The starting design is an 88-residue helical minibinder, set against the alpha-ketoglutarate-dependent dioxygenase AlkB from Pseudomonadota. Every structure and binding effect described here is computed, not measured.

Target sequence: MFYRYVGLQGGGLLRDKELKMQSLFTSQELVKLNLPGADVRYQEHLEFGRSAGEIFDDLVRQISWKHEDITIHGKTFKQPRLTAWYGDPGMSYTYSGLSLAPLAWPALLLELKRKVEEVTQQTYNSALLNQYRGHRDSVGFHADDEPELGRNPTIASLSFGETREFVLKPKRGRPGQTTRLPLASGSLLVMAGETQQNWLHGVEKLNAPCGGRVNITFRNIVGQRRGRFAR

Starting design: SNYDRFEKKFEKAWDKLAKKLKESDDPEDKELYELMTNDDMYYKVLNLVYIAVNYDDDDDDAFEGITEDELEDMIEGILKEMLEKLNQ

Predicted structure:
């Protein structure tokens, strides 16, 4: 059924089929996906008072991006993406005897955080940022299930730039099928409930060239215990 | 996909190593086995090995030339490194 031809778009660029598509994925509404053992919701566009393209450009320029090393069986590799970690003052966790602390929130991230908190009715004290510079950048299948996130964390993922597929895959022995969700620029994905217990997510490498993507994963760290396997 | 084909190959090596360590009386092998019982560890190690074996491979299919025994050795090596860090 047509959601309600709001008519408020008179004289706008919208046609009947665009209005019908907008009514299914309105900017004011998170839509729940049908995934067994998960609570995953998606809103294709959040309004920030500035274009998603402007926000993307500001993020690329202003965020203190790192290209982290990983050591695998005595050999050092660069991770296939750039990262940054921001959060409230006084936060830390320990990994292999090293205490790690997030960077202080810049005004840009506070602006985005405030809007995400309003939409999700949830507070967040941490954001992990990923930049996929092009088609060969990726993140492997994982869950956000670190102990310091607590049980059944709410994870809000805001995306800008190139649309990339967000791939949800059931963990071993869990019901469900691999589901691919294109995360549009300016979109919000919210994972809650038992999602991290039952599902993995990742962003696969692509074969064809594409533009950059920035993802901001807002999380609420509820314990400042040692992070044994921090990402 | 190449990731899915790799995962099948990785899973065989992982399960073979897990069985070997479970049956061992060595205290270190028991600690390694305990790490392997965590689903999060399985996927972390899988992702690390996938990166390592395909690092300079644009098609992500270099893993096809790696034997199950070589994968098993890489997995065990990574788990030992993780255990050392946890014990510090």
């Amino acid at each position: 059924m047509f959601y309600r031809y709001v008519g408020l778009q008179g004289g706008g660029l919208l046609r009947d089929k665009e209005l019908k598509m907008q009514s299914l994925f309105t900017s004011q509404e998170l839509v729940k996906l049908n995934l067994p053992g998960a609570d995953v919701r998606y809103q294709e566009h959040l309004e920030f008072g500035r274009s998603a393209g402007e926000i993307f450009d500001d993020l690329v320029r202003q965020i203190s991006w790192k290209h982290e090393d990983i050591t695998i069986h005595g050999k050092t590799f660069k991770q296939p993406r750039l990262t940054a970690w921001y959060g409230d003052p006084g936060m830390s966790y320990t990994y292999s005897g090293l205490s790690l602390a997030p960077l202080a929130w810049p005004a840009l991230l506070l602006e985005l955080k405030r809007k995400v908190e309003e939409v999700t009715q949830q507070t967040y004290n941490s954001a992990l940022l990923n930049q996929y510079r092009g088609h060969r950048d990726s993140v492997g299948f994982h869950a956000d299930d670190e102990p310091e996130l607590g049980r059944n964390p709410t994870i809000a993922s805001l995306s800008f730039g190139e649309t990339r597929e967000f791939v949800l895959k059931p963990k071993r022995g869990r019901p469900g099928q691999t589901t691919r969700l294109p995360l549009a620029s300016g979109s919000l994905l919210v994972m809650a409930g038992e999602t991290q217990q039952n599902w993995l997510h990742g962003v696969e490498k692509l074969n064809a060239p594409c533009g950059g993507r920035v993802n901001i994963t807002f999380r609420n760290i509820v314990g400042q215990r040692r992070g044994r396997f921090a990402r | 996909s190449n990731y899915d084909r790799f995962e099948k190959k990785f899973e065989k090596a992982w399960d073979k190593l897990a069985k070997k360590l479970k049956e061992s009386d060595d205290p270190e092998d028991k600690e390694l086995y305990e790490l392997m019982t965590n689903d999060d560890m399985y996927y972390k190690v899988l992702n690390l090995v996938y990166i390592a074996v395909n690092y300079d491979d644009d098609d992500d299919d270099a893993f096809e030339g790696i034997t199950e025994d070589e994968l098993e050795d890489m997995i065990e090596g990574i788990l030992k490194e993780m255990l050392e860090k946890l014990n510090q």

Helix 3 runs through the middle of the interface. Its L48, I51, A52 and Y55 cover the target's hydrophobic strand residues I70, I72 and F77, while its Y43 lies against the target's K171, R172 and L200. Helix 1 pairs acidic side chains with the target's K169 and R172. From helix 5, the binder's I78 meets the target's I72, and its E81 reaches the target's H73.

## Design 1: positions 43, 51 and 74

The mutations are Y to E at position 43, I to M at position 51 and M to L at position 74. They are predicted to leave this binder better able to bind the target, and the design becomes the running best.

On helix 3, E43 keeps the tyrosine's hydrogen bond to the backbone of the target's R172 and still lies against K171 and L200, bringing negative charge to a basic patch. M51 stays on the target's I72 but trades I70 for F77. On helix 5, L74 settles against the target's H73, which methionine only grazed. The whole binder also shifts, so no single mutation can take the credit.

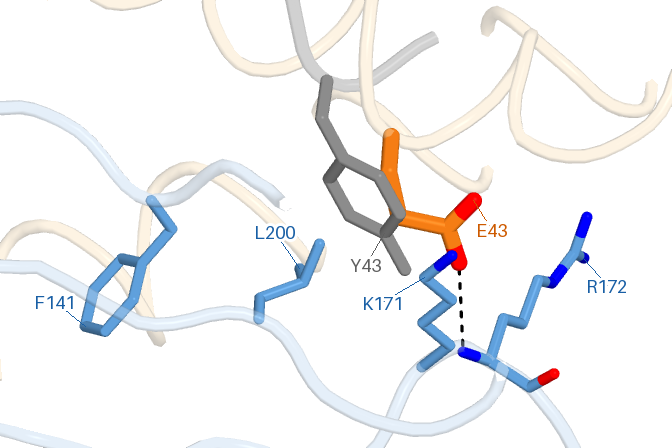
Y to E at position 43 beside the target's F141, K171, R172 and L200, with the old side chain gray, the new one orange and target residues blue. Throughout, dashed lines are the polar contacts of just the one model drawn; the discussion ignores those that don't recur across predictions.

## Design 2: positions 40 and 81

With D to F at position 40 and E to S at position 81, predicted binding worsens sharply, and neither mutation is kept.

The binder's loop residue D40 forms a salt bridge with the target's K171, though it sits near the like-charged D145. Phenylalanine removes that repulsion and still touches K171, but cannot pair with its charge. Serine at 81 loses the hydrogen bond to the target's H73 and hardly reaches it. Either loss could explain the drop.

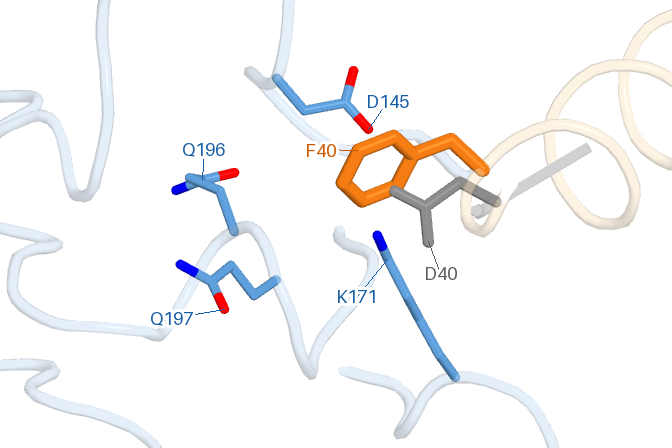
D to F at position 40, with the target's D145, K171, Q196 and Q197.

## Design 3: positions 52 and 81

This design has A to Y at position 52 and E to D at position 81. Its predicted engagement with the target intensifies, making it the new running best.

Alanine on helix 3 touches only the target's I72, whereas tyrosine spreads across I72, K75 and F77. D81 makes less contact with the target's H73 than glutamate but preserves the hydrogen bond. The added aromatic surface is the likelier source of the gain, though the two are not tested apart.

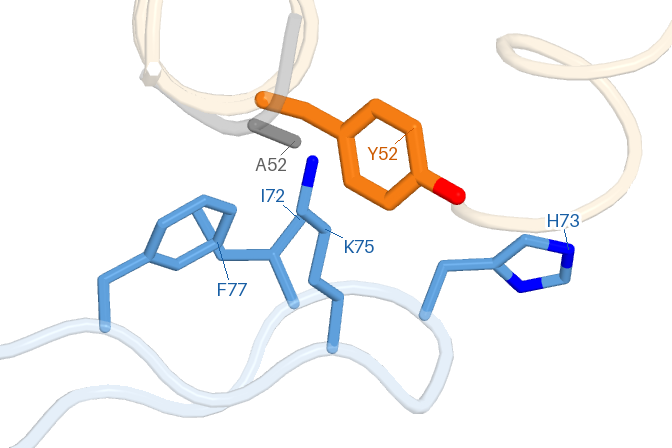
A to Y at position 52, with the target's I72, H73, K75 and F77.

## Design 4: positions 15 and 42

Given D to Y at position 15 and Y to I at position 42, the design seems in the model to bind about as strongly as the running best, which stays in place.

Y15 on helix 1 gives up a salt bridge to the target's R172, while I42 on helix 3 rests on that arginine as tyrosine did. The binder shifts, and its E7 and E43 now pair with R172, perhaps making up for the missing aspartate.

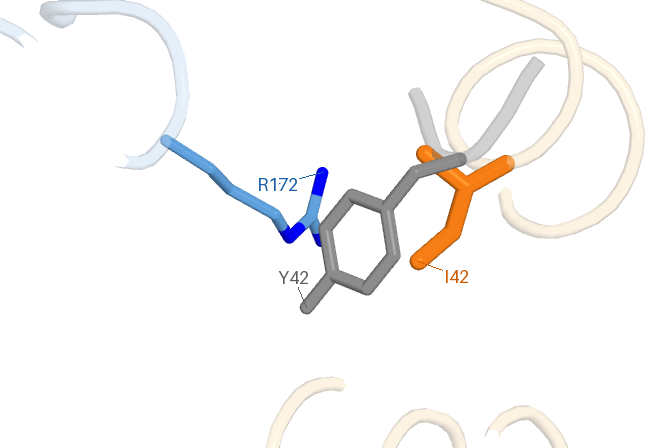
Y to I at position 42, with the target's R172.

## Design 5: positions 4 and 81

D to E at position 4 and D to G at position 81 are predicted to leave the binder less able to bind the target, and both are dropped.

E4 on helix 1 keeps the charge but loses the salt bridge to the target's K169, only brushing T178. Glycine at 81 has no side chain to offer the target's H73 and may also loosen helix 5. The binder's Y52 picks up contact with H73, apparently without making good these losses.

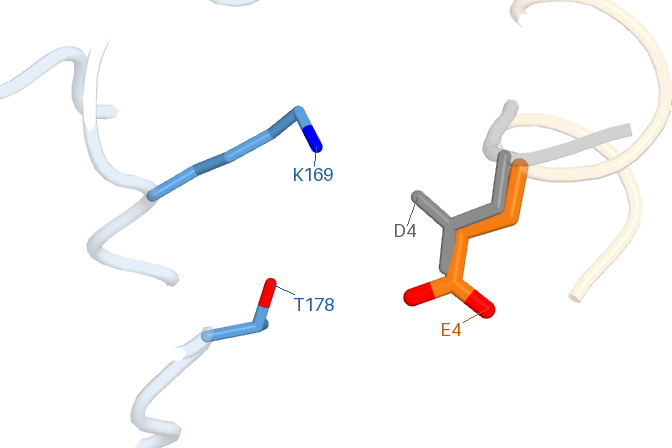
D to E at position 4, with the target's K169 and T178.

## Design 6: positions 4 and 81

Expected binding with D to T at position 4 and D to I at position 81 is much worse, so the running best stands.

T4 has no lasting contact with the target, although the binder's E7 takes over the pairing with K169. I81 lies against the target's H73 but cannot hydrogen-bond to it, and the binder's M51 and I78 lose contacts with the target's I70 and I72, respectively. Serine, glycine and isoleucine at 81 all lose that hydrogen bond and all fare worse, which suggests it matters, though each comes with a second mutation.

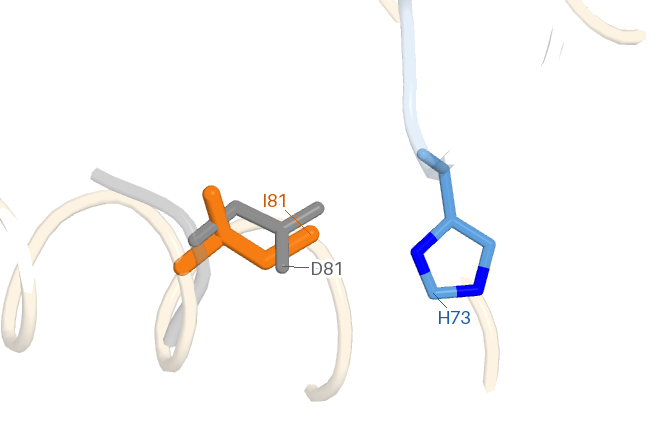
D to I at position 81, with the target's H73.

## Design 7: positions 40 and 43

With D to Q at position 40 and E to M at position 43, engagement with the target likely fades, according to the prediction. The design is set aside.

Q40 hydrogen-bonds to the target's D145, replacing a repulsion but abandoning the salt bridge with K171. M43 lies on the target's F141 and L200, without the hydrogen bond to the R172 backbone. I infer that these new contacts are a poor exchange for acidic groups facing the basic loop.

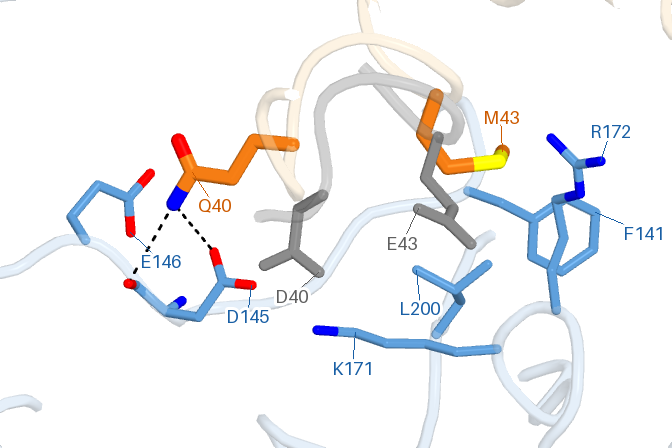
D to Q at position 40 and E to M at position 43, with the target's F141, D145, K171, R172 and L200.

## Design 8: positions 37 and 43

Carrying T to S at position 37 and E to D at position 43, this design appears computationally to bind about as strongly as the running best. Neither mutation is adopted.

Position 37, on helix 2, makes no lasting target contact with either side chain. D43 no longer rests on the target's K171 but keeps L200 and the hydrogen bond to the R172 backbone, so the shorter acid seems sufficient.

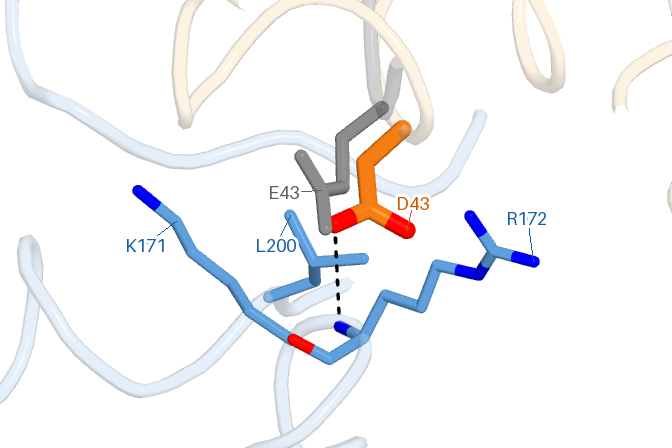
E to D at position 43, with the target's K171, R172 and L200.

## Design 9: positions 15 and 47

D to F at position 15 and N to G at position 47 are expected to leave the binder just as able to bind the target, and the running best is unchanged.

F15 replaces the salt bridge to the target's R172 with packing against it, a reasonable role for a ring beside arginine. Glycine on helix 3 gives up the asparagine's contact with the target's G140. Unless the effects cancel, neither original contact seems essential.

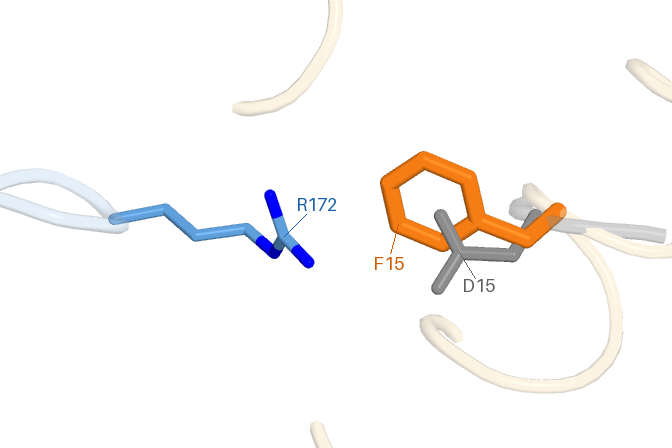
D to F at position 15, with the target's R172.

## Design 10: positions 42 and 57

Computed binding with Y to E at position 42 and D to Y at position 57 falls steeply, and the pair is discarded.

E42 gains a salt bridge to the target's R172, but neighboring E43 loses both its hydrogen bond to that residue's backbone and its contact with K171. In the loop after helix 3, D57 pairs with the target's R136 and K205, whereas tyrosine makes no sustained contact. The cost could lie at either site.

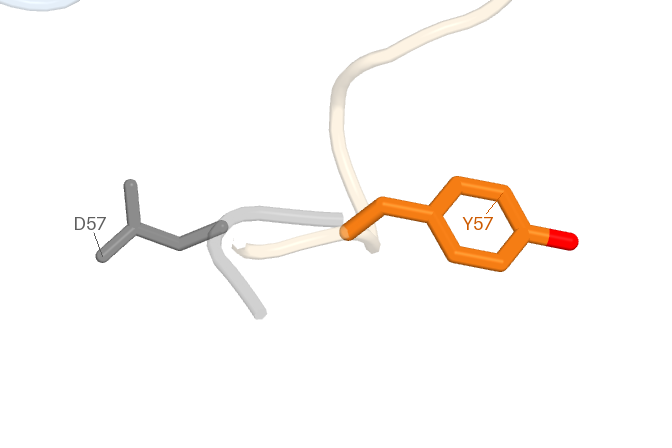
D to Y at position 57, with the old binder laid onto the new pose and no target residue near enough to draw.

## Design 11: positions 43 and 57

With E to D at position 43 and D to S at position 57, modelled engagement with the target remains steady. The running best is retained.

D43 again keeps the hydrogen bond to the backbone of the target's R172. S57 only skims the target's R136 and K205, so those salt bridges look dispensable. Their loss alone therefore probably does not explain design 10, where the tyrosine's bulk or the mutation at 42 may be responsible.

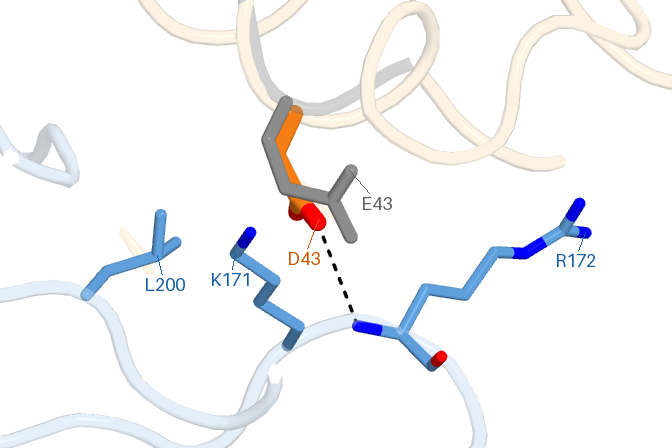
E to D at position 43, with the target's K171, R172 and L200.

## Design 12: positions 43 and 74

The design with E to V at position 43 and L to K at position 74 seems, by prediction, to bind less strongly than the running best, and goes no further.

Like methionine, V43 contacts the target's F141 and L200 but cannot supply the hydrogen bond to the R172 backbone. K74 loses the leucine's contact with the target's H73 and adds positive charge facing an already basic target. Both could contribute.

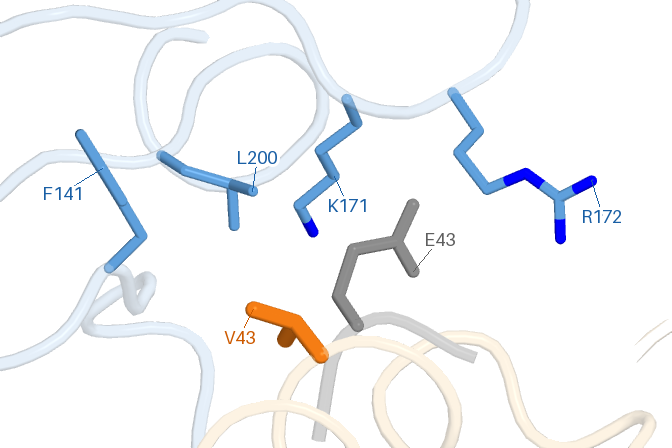
E to V at position 43, with the target's F141, K171, R172 and L200.

## Design 13: positions 11 and 47

E to A at position 11 and N to Y at position 47 are predicted to leave the binder better able to bind the target, and this design takes over as the running best.

A11 on helix 1 surrenders a salt bridge to the target's R172. Y47 keeps the asparagine's contact with the target's G140 and extends to H142 and R231, both good partners for an aromatic ring. That wider reach plausibly drives the gain, though the alanine's share is unknown.

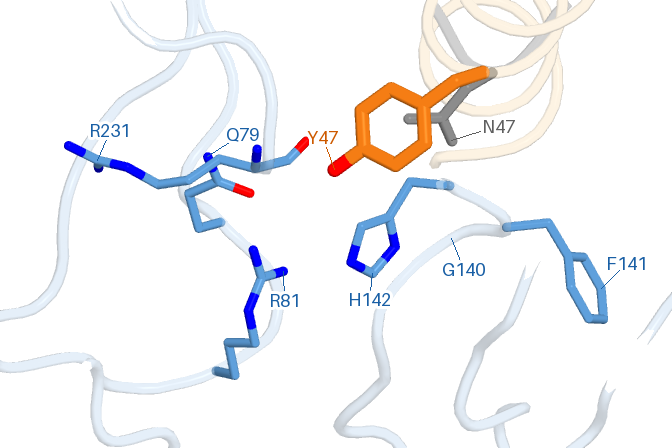
N to Y at position 47, with the target's G140, F141, H142 and R231 among the residues drawn.

## Design 14: positions 38, 53 and 57

With N to V at position 38, V to I at position 53 and D to T at position 57, predicted binding holds. None is carried forward.

Positions 38, in a loop, and 53, on helix 3, have no lasting target contact before or after. T57 exchanges the salt bridge with the target's K205 for a backbone hydrogen bond, and the binder's K44 gains a salt bridge to the target's D145. As with serine, a small polar residue appears adequate at 57.

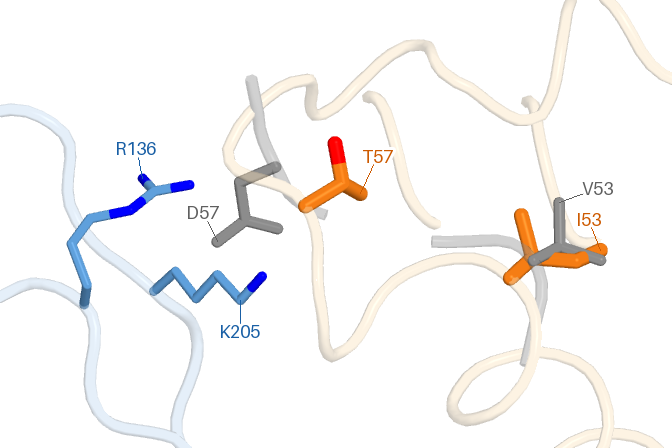
D to T at position 57 and V to I at position 53, with the target's R136 and K205.

## Design 15: positions 54 and 76

After N to T at position 54 and E to K at position 76, engagement with the target is expected to stay level, and the running best remains.

Position 54 on helix 3 only grazes the target's K205 with either side chain. Position 76 on helix 5 stays clear of the target, which probably explains why a charge reversal is tolerated.

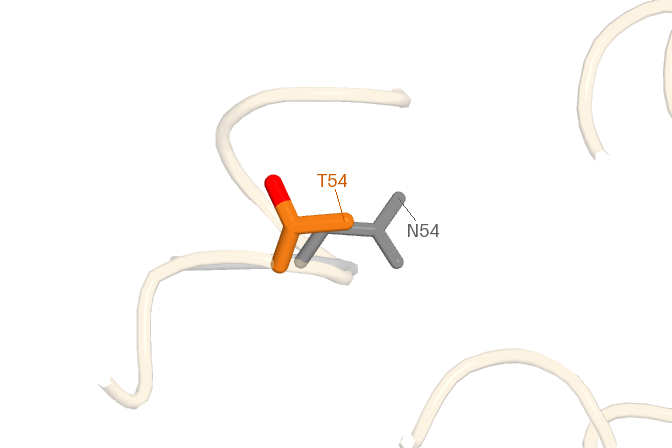
N to T at position 54, with no target residue near enough to draw.

## What this target wants

The best overall is design 13, which adds A11 and Y47 to the E43, M51 and L74 of design 1 and the Y52 and D81 of design 3. It is predicted to bind far better than the start, with a confidently modelled interface.

Final design: SNYDRFEKKFAKAWDKLAKKLKESDDPEDKELYELMTNDDMYEKVLYLVYMYVNYDDDDDDAFEGITEDELEDLIEGILKDMLEKLNQ

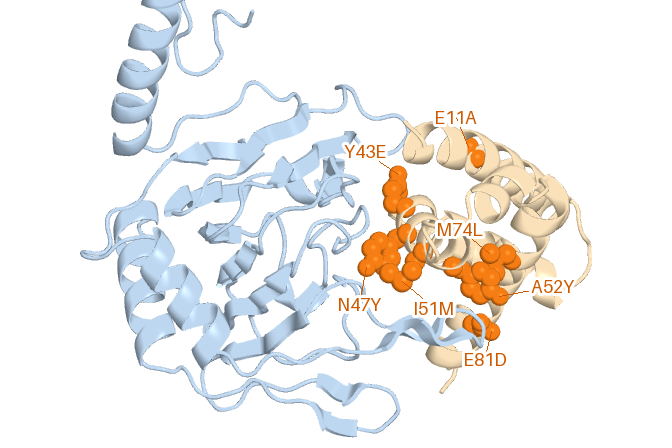
The whole final complex, with the target pale blue, the binder pale orange and side chains that differ from the start as orange spheres.

The predictions favor a broad hydrophobic face on helix 3, with L48, M51, Y52 and Y55 covering the target's I70, I72 and F77, and Y47 reaching its H142 and R231. Beside the target's H73, they favor nonpolar residues at binder positions 74 and 78 and a hydrogen-bonding acid at 81. Toward the target's K169, K171 and R172, they favor aspartate at binder positions 4 and 40, and either acid at 43 to hold the R172 backbone.

Not every salt bridge appears necessary: binder positions 11, 15 and 57 can each give theirs up. The choices to avoid are nonpolar residues at 43, uncharged ones at 40 and 81, replacing D4, lysine at 74, and glutamate at 42 together with tyrosine at 57. Because the mutations always come in groups, each of these preferences remains an inference.